Scientist: The target is the plasmid replication, integration and excision activator from Actinomycetota.

Target sequence: MAIPRRIPIAFADAFPNGAYVLGVEQSNDFEKSRPGSPPVQERDRDSNLPMWVVRIMDADPTARTAELKVKIAAETAPVMPDPIPGTPFRPVELVDVLVIPWVDSNGSRPKQMFALRASGLRPAPPAAGRRNSGAAA

Starting minibinder sequence: SENENQIYLIKKFRKKAKDAKSLKQAEQAKKELDEAFQEIKANGAEVFLKNMKPFLLIYLKIVSLIEKYAAMQ

Predicted structure:
């Protein structure tokens, strides 16, 4: 059996306490971007769709890293779900989550890193907030 | 500093949420928290990323208390 380079994980398993979307922006291709010119947006190698970076907050109260960046390939910018009424916070689910392990060798020690991909965003169910479980979707 | 102000607000509203024992008190705490956020924006500031999770948890607690106490009436 070969382990794929992009590993599917259920959203409920990755974010058992849920997540909140903070923003969406272009993912820029720094190798093709030139100083003094508009940035060049990255394109997905497989689909040739534009790439977007979605900033999300893990709602786990014990998580040390509050913000995570998720890349999404899509024709247009993913739309953020509406805030919870009475708050400025936007609950979200990630669709088709992929984990991509990679090693950062630029520092004094190699570091194991994980990138996140998804195919889209959807509203989180407000009444059925998940704490754990792969009971998902 | 703005970060110190936000840390002060986090401590203040954690206490208000803990102390709210009625719908009126929870609604007042929510109103005051909303006003604090509007004041931050009016001063050209934003909530620092490191402070966002504490504010989220406070908001969720206060909204939960409002729902709890409203159901008791």
């Amino acid at each position: 059996m070969a382990i794929p380079r992009r590993i599917p994980i259920a959203f409920a398993d990755a974010f058992p306490n849920g997540a909140y979307v903070l923003g969406v922006e272009q993912s820029n291709d720094f190798e093709k971007s030139r100083p003094g010119s508009p940035p060049v947006q990255e394109r997905d190698r497989d689909s040739n769709l534009p790439m977007w970076v979605v900033r999300i907050m893990d709602a786990d109260p014990t998580a040390r890293t509050a913000e995570l960046k998720v890349k999404i390939a899509a024709e247009t910018a993913p739309v953020m779900p509406d805030p919870i009424p009475g708050t400025p916070f936007r609950p979200v689910e990630l669709v088709d989550v992929l984990v991509i392990p990679w090693v950062d060798s630029n520092g004094s020690r190699p570091k194991q890193m994980f990138a996140l991909r998804a195919s889209g965003l959807r509203p989180a169910p407000p009444a059925a907030g998940r704490r754990n479980s792969g009971a998902a979707a | 500093s703005e970060n110190e102000n936000q840390i002060y607000l986090i401590k203040k509203f954690r206490k208000k949420a803990k102390d709210a024992k009625s719908l009126k008190q929870a609604e007042q705490a929510k109103k005051e928290l909303d006003e604090a956020f509007q004041e931050i924006k009016a001063n050209g500031a934003e909530v620092f990323l490191k402070n966002m999770k504490p504010f989220l948890l406070i908001y969720l607690k206060i909204v939960s208390l409002i729902e709890k106490y409203a159901a008791m009436q």

Every structure and binding effect we discuss is a computational prediction rather than a measurement. What happens with the binder edits F37->M + L56->F?

Colleague: Predicted binding is reduced. In the starting binder, F37 on helix 2 rests against target P88, while L56 on helix 3 meets target Y20 and F89. The candidate cannot be placed reliably, so its contacts are unknown. Both replacements are hydrophobic, which suggests that shape matters too. The starting design remains the current lead.

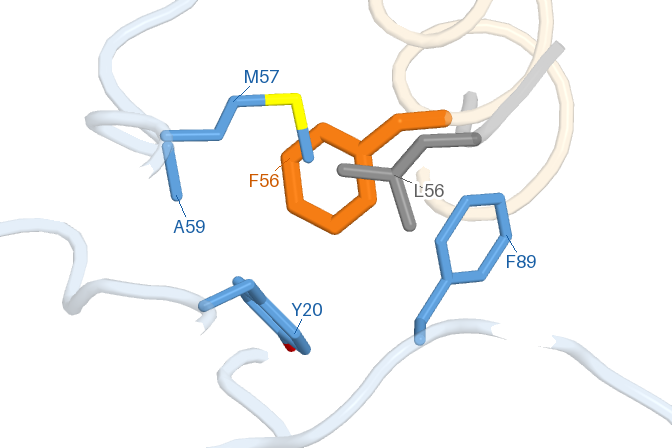
Binder edit L56->F, with the old side chain gray, the new one orange, and target Y20, M57, A59 and F89 blue. Each close-up shows one of several predicted models, with close polar atoms joined by dashes; the text counts only contacts that most of the models share.

Scientist: What about L57->P + L60->Q?

Colleague: The pair is predicted to be harmful. In the current lead, L57 has no consistent target partner, and L60 only grazes target Y20 and I84. No dependable complex emerges for the candidate. Proline may disturb helix 3, and glutamine makes a hydrophobic edge polar, but their effects cannot be separated.

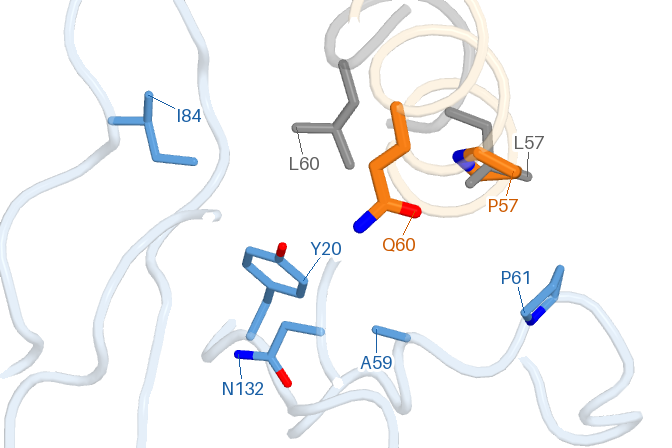
Binder edits L57->P + L60->Q near target Y20, A59, P61 and I84.

Scientist: How does L56->V + L60->V fare?

Colleague: Predicted affinity is lower, and the binder's placement becomes uncertain. Both leucines face target Y20, with binder L56 also reaching target F89. Valine is shorter and less comfortable in a helix, so having it on neighboring turns may weaken this face of helix 3.

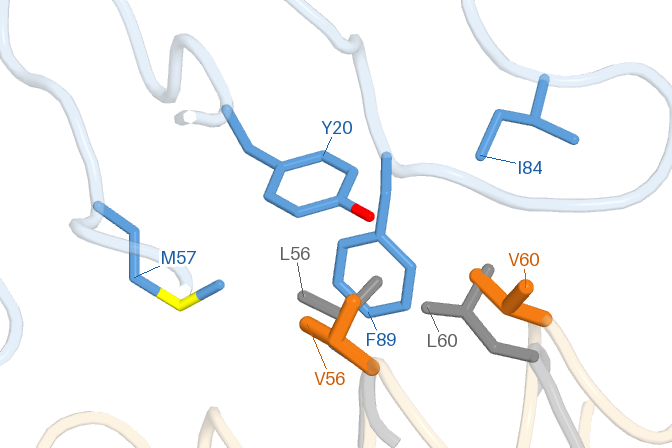
Binder edits L56->V + L60->V with target Y20, M57, I84 and F89.

Scientist: And L56->V alone?

Colleague: Predicted binding is essentially unchanged. Valine still meets target Y20 and F89 and adds target M57. The binder shifts, bringing its F48 against target F89, which may compensate for the smaller side chain. The previous loss therefore seems to need L60->V, alone or in combination. The current lead keeps L56.

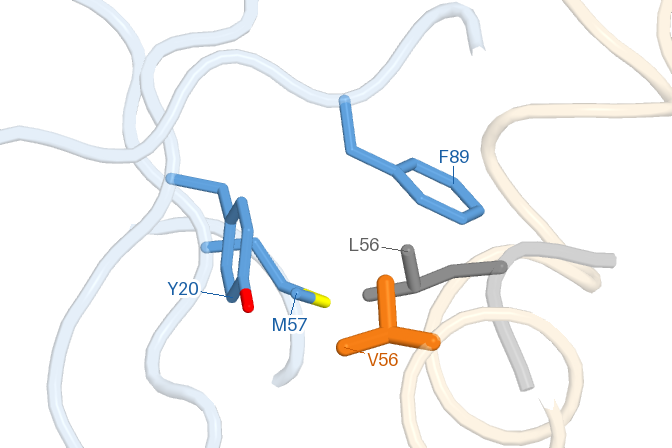
Binder edit L56->V beside target Y20, M57 and F89.

Scientist: What does F37->W + Y59->K do?

Colleague: It is predicted to be strongly deleterious. In the current lead, Y59 lies along target T87, P88 and F89, and binder F37 also meets P88. The candidate has no trustworthy bound arrangement. Lysine trades a ring for a charge beside a largely nonpolar loop, while tryptophan may crowd that loop. Either could be responsible.

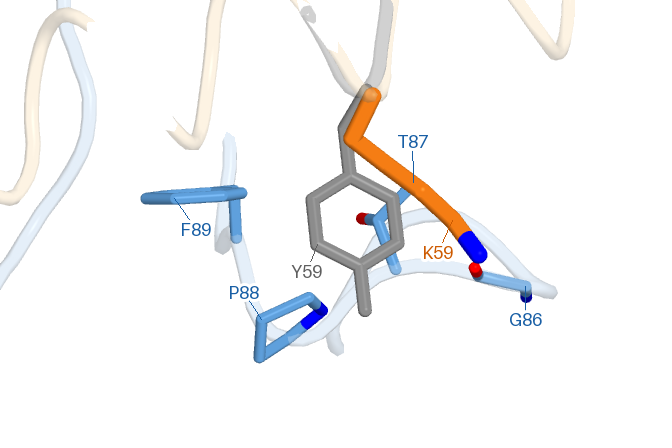
Binder edit Y59->K, overlaid on the earlier design's pose, with target T87, P88 and F89.

Scientist: Suppose the edits are L56->A + Y59->I?

Colleague: Predicted affinity is much lower, with no reliable placement. Alanine probably cannot reach target Y20 and F89 as leucine does, and isoleucine lacks the broad ring that tyrosine lays along target T87 to F89. Staying nonpolar is evidently not enough for this pair.

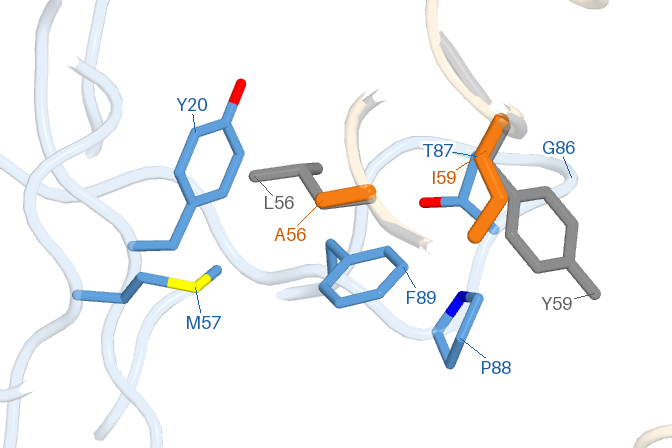
Binder edits L56->A + Y59->I, overlaid on the earlier design's pose, with target Y20, M57, T87, P88 and F89.

Scientist: How about K16->R + M52->L?

Colleague: Predicted binding is greatly improved, and this candidate becomes the current lead. Binder position 16, on helix 1, has no lasting target contact as lysine or arginine. On helix 3, M52 touches target L22 and M57, whereas L52 touches target M57 and F89. Leucine may fit that hydrophobic patch better, though neither edit is tested alone.

The binder also resettles. Its F37 gains target T87, its F48 meets target P88, and its Q38 forms a hydrogen bond to the backbone of target G86. Meanwhile, binder K30 lets go of G86, and binder Y59 leaves P88.

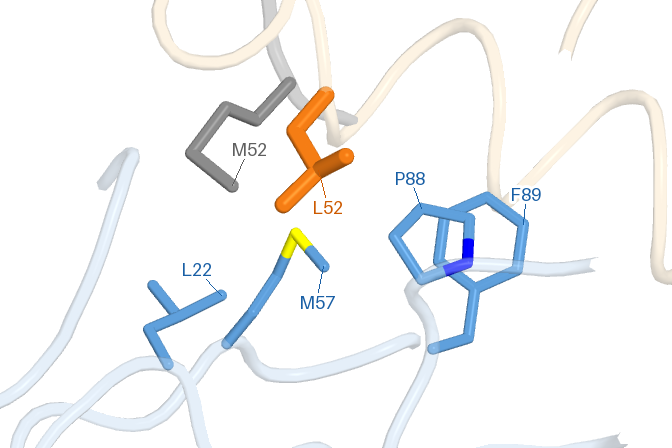
Binder edit M52->L among target L22, M57, P88 and F89.

Scientist: From there, what does Q38->D + L56->K give?

Colleague: Much lower predicted affinity. In the current lead, Q38 bonds to the backbone of target G86, and L56 nestles among target Y20, M57 and F89. The new contacts cannot be assigned. Aspartate cannot donate a hydrogen bond as glutamine can, and lysine would put a charge in a hydrophobic cluster, a plausible cost.

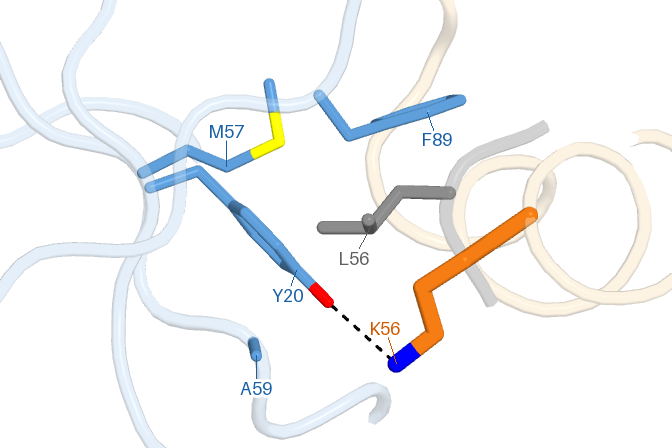
Binder edit L56->K with target Y20, M57, A59 and F89.

Scientist: What is the effect of L52->V?

Colleague: It is predicted to be harmful. Valine retains leucine's partners, target M57 and F89, while binder Q38 loses its hydrogen bond to target G86. The shorter side chain may fill the space less well, although the unchanged partners do not show that directly.

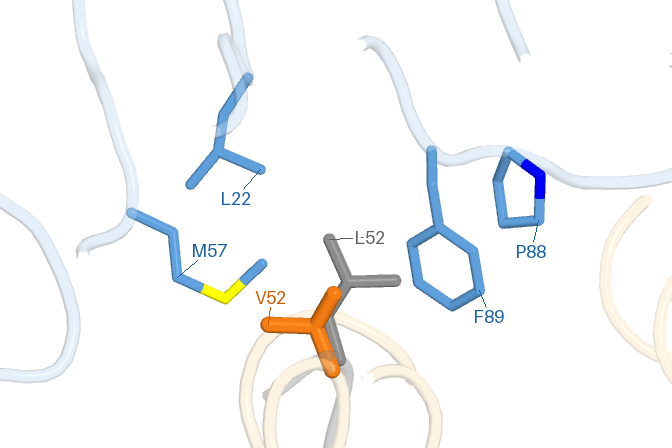
Binder edit L52->V near target L22, M57, P88 and F89.

Scientist: And L56->V on the current lead?

Colleague: Here predicted binding is sharply reduced. Leucine contacts target Y20, M57 and F89, but the valine candidate finds no convincing position on the target. The same edit is predicted to be neutral in the starting design. Perhaps the resettled binder depends more on leucine's reach, so tolerance in one design need not transfer to another.

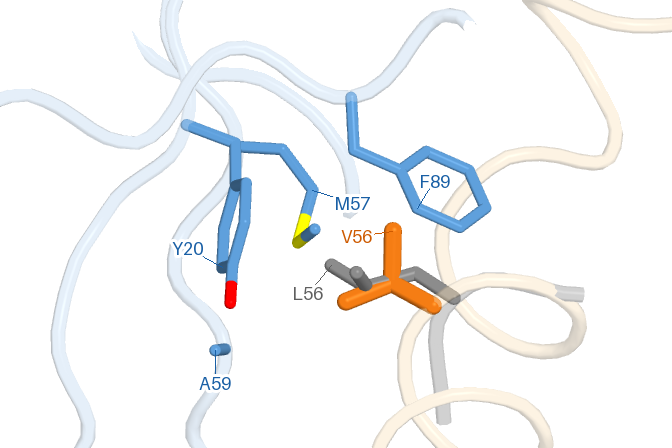
Binder edit L56->V beside target Y20, M57, A59 and F89.

Scientist: How does F48->E + L60->F compare?

Colleague: Predicted affinity is lower. Binder F48, in a loop, leans on target P88, whereas glutamate finds no stable partner. Binder position 60 meets target Y20 with either side chain, and the bond from binder Q38 to target G86 disappears. Losing nonpolar cover over the proline may matter, but the bulkier F60 could contribute too.

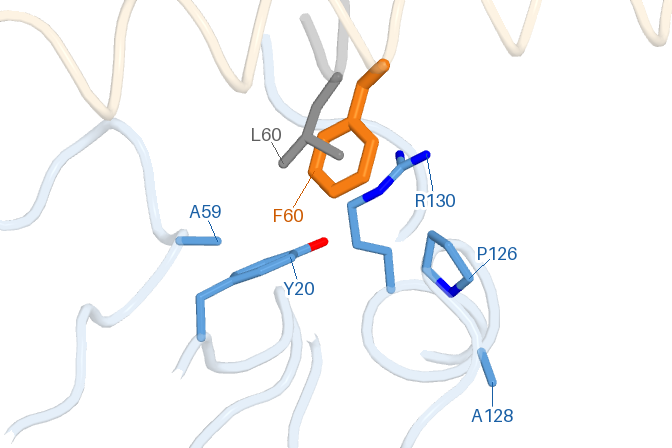
Binder edit L60->F with target Y20, A59, P126, A128 and R130.

Scientist: What about K53->S?

Colleague: This edit is predicted to be deleterious. Binder K53, on helix 3, lies against target M57 and forms hydrogen bonds to the backbone of target D58 and D60. Serine merely brushes target T65. The binder shifts, parting its Q38 from target G86 and its F48 from target P88. Lysine seems to suit this spot because its long carbon chain covers the methionine while its amino group reaches the backbone beyond.

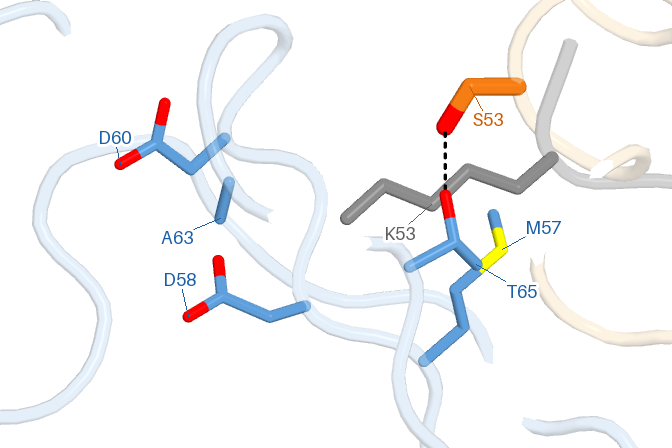
Binder edit K53->S near target M57, D58, D60 and T65.

Scientist: What happens with V63->E?

Colleague: Predicted binding is improved, so the edit joins the current lead. Binder V63, on helix 3, touches target A128, while glutamate has no persistent target contact. Elsewhere, binder V47 and L52 gain target P88, and binder L49 gains target L22. Binder F48 leaves P88, and binder Q38 loses its bond to target G86, so that bond appears dispensable. The benefit may be indirect, since glutamate's own contacts do not explain it.

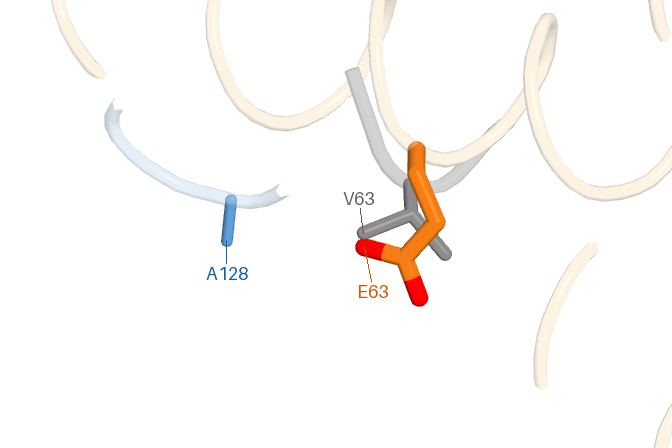
Binder edit V63->E beside target A128.

Scientist: And F37->Y + E67->Y?

Colleague: Together they are predicted to be very harmful. In the current lead, F37 covers target T87, P88 and F89, while E67 on helix 3 only skims target R131. The candidate's placement is unresolved. An added hydroxyl at binder position 37 may fit poorly against the loop, but removing a negative charge near the arginine could also matter.

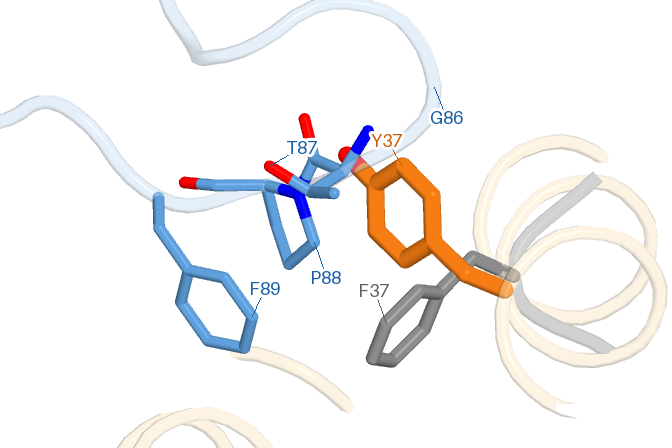
Binder edit F37->Y, overlaid on the earlier design's pose, with target G86, T87, P88 and F89.

Scientist: How does L49->V do?

Colleague: It is predicted to be about neutral. Binder L49, on helix 3, rests on target L22, whereas valine makes only glancing contact with target R55. The contact with L22 apparently contributes little. The current lead stays as it is.

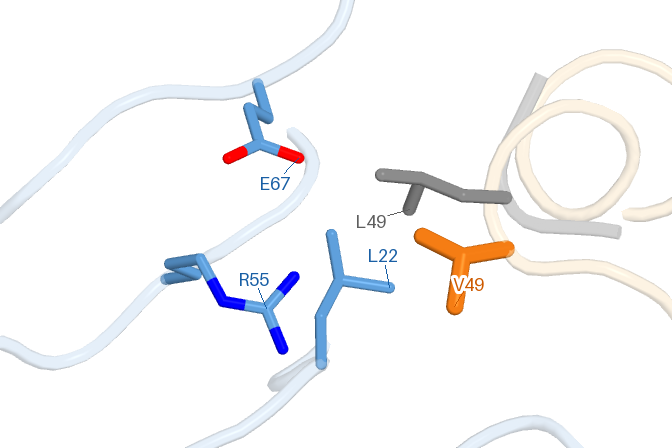
Binder edit L49->V with target L22, R55 and E67.

Scientist: What comes of L52->A + L60->I?

Colleague: Predicted binding is greatly reduced. Binder L52 spans target M57, P88 and F89, but alanine keeps only M57. Binder position 60 goes from lightly touching target Y20, A59 and A127 to sitting against Y20. Losing the bridge from the target's strand to its loop is a likely cause, consistent with L52->V, though a cost from isoleucine cannot be excluded.

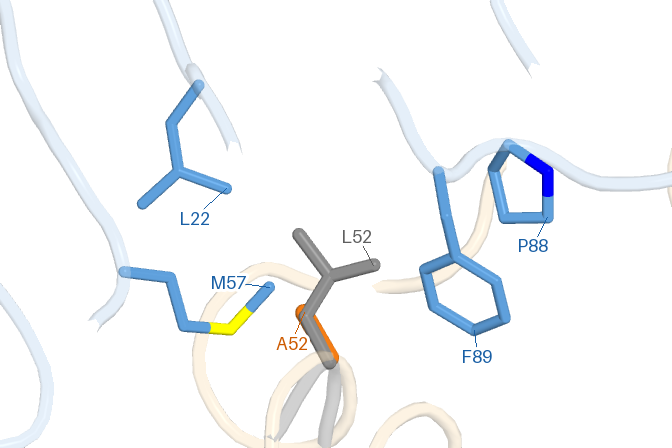
Binder edit L52->A among target L22, M57, P88 and F89.

Scientist: What about D34->I + L49->V?

Colleague: Predicted affinity is higher, and both edits are carried forward. Binder D34, on helix 2, hardly reaches target G86 and T87, whereas isoleucine settles against G86. Binder position 49 exchanges target L22 for faint contact with target R55 and E67. Since L49->V alone is predicted to be neutral in the same background, the gain points to D34->I, possibly helped by the pairing. Glycine leaves its backbone accessible, and a nonpolar side chain may cover it better than a carboxylate does.

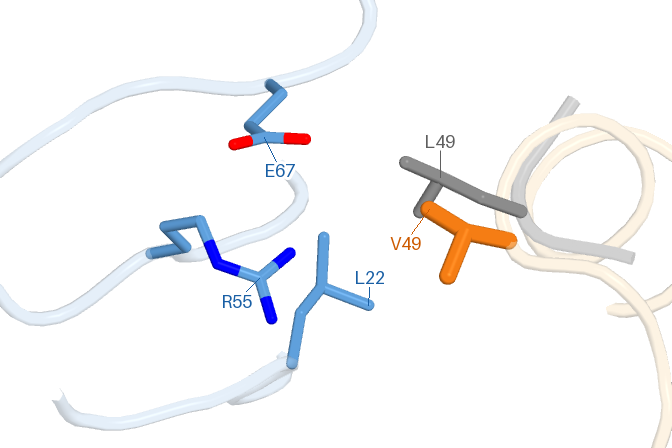
Binder edit L49->V near target L22, R55 and E67.

Scientist: Which design is best overall?

Colleague: That candidate, which carries K16->R + D34->I + L49->V + M52->L + V63->E. Its predicted binding is greatly improved over the start, and its interface is modelled with confidence.

Final sequence: SENENQIYLIKKFRKRAKDAKSLKQAEQAKKELIEAFQEIKANGAEVFVKNLKPFLLIYLKIESLIEKYAAMQ

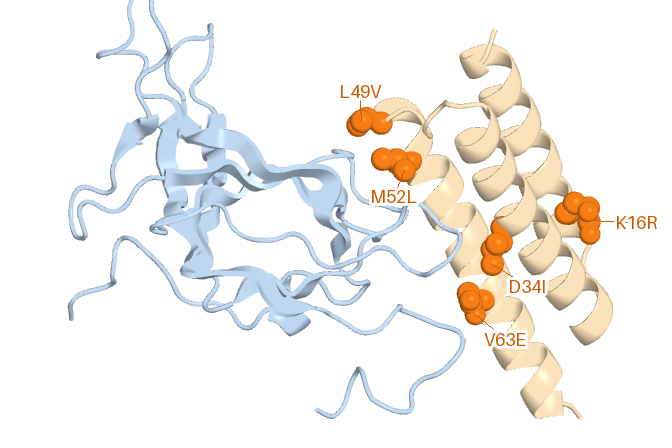
The whole final complex, with the target pale blue, the binder pale orange, and side chains that differ from the start as orange spheres.

Scientist: So what does this target want from a binder?

Colleague: The predictions favor a hydrophobic helix face joining target Y20 and M57, on strands, to the loop bearing target P88 and F89. Leucine suits binder positions 52 and 56, each reaching both M57 and F89. Binder position 53 favors lysine, which lies on target M57 and A66 and bonds to the backbone of target D58 and D60.

Along the target's loop from I84 to F89, the predictions favor keeping the rings of binder F37 and Y59, although these are only edited alongside other positions, and placing isoleucine at binder position 34. Binder V47, F55 and L57 add nonpolar contact with target P88, F89 and P61, respectively. Glutamate is favored over valine at binder position 63, without a direct contact to explain it.

The predictions argue against shortening binder residues 52 and 53, or 56 once K16->R + M52->L is in place. Paired edits also caution, less conclusively, against charges at binder positions 48, 56 and 59, replacements for binder F37, and proline at binder position 57.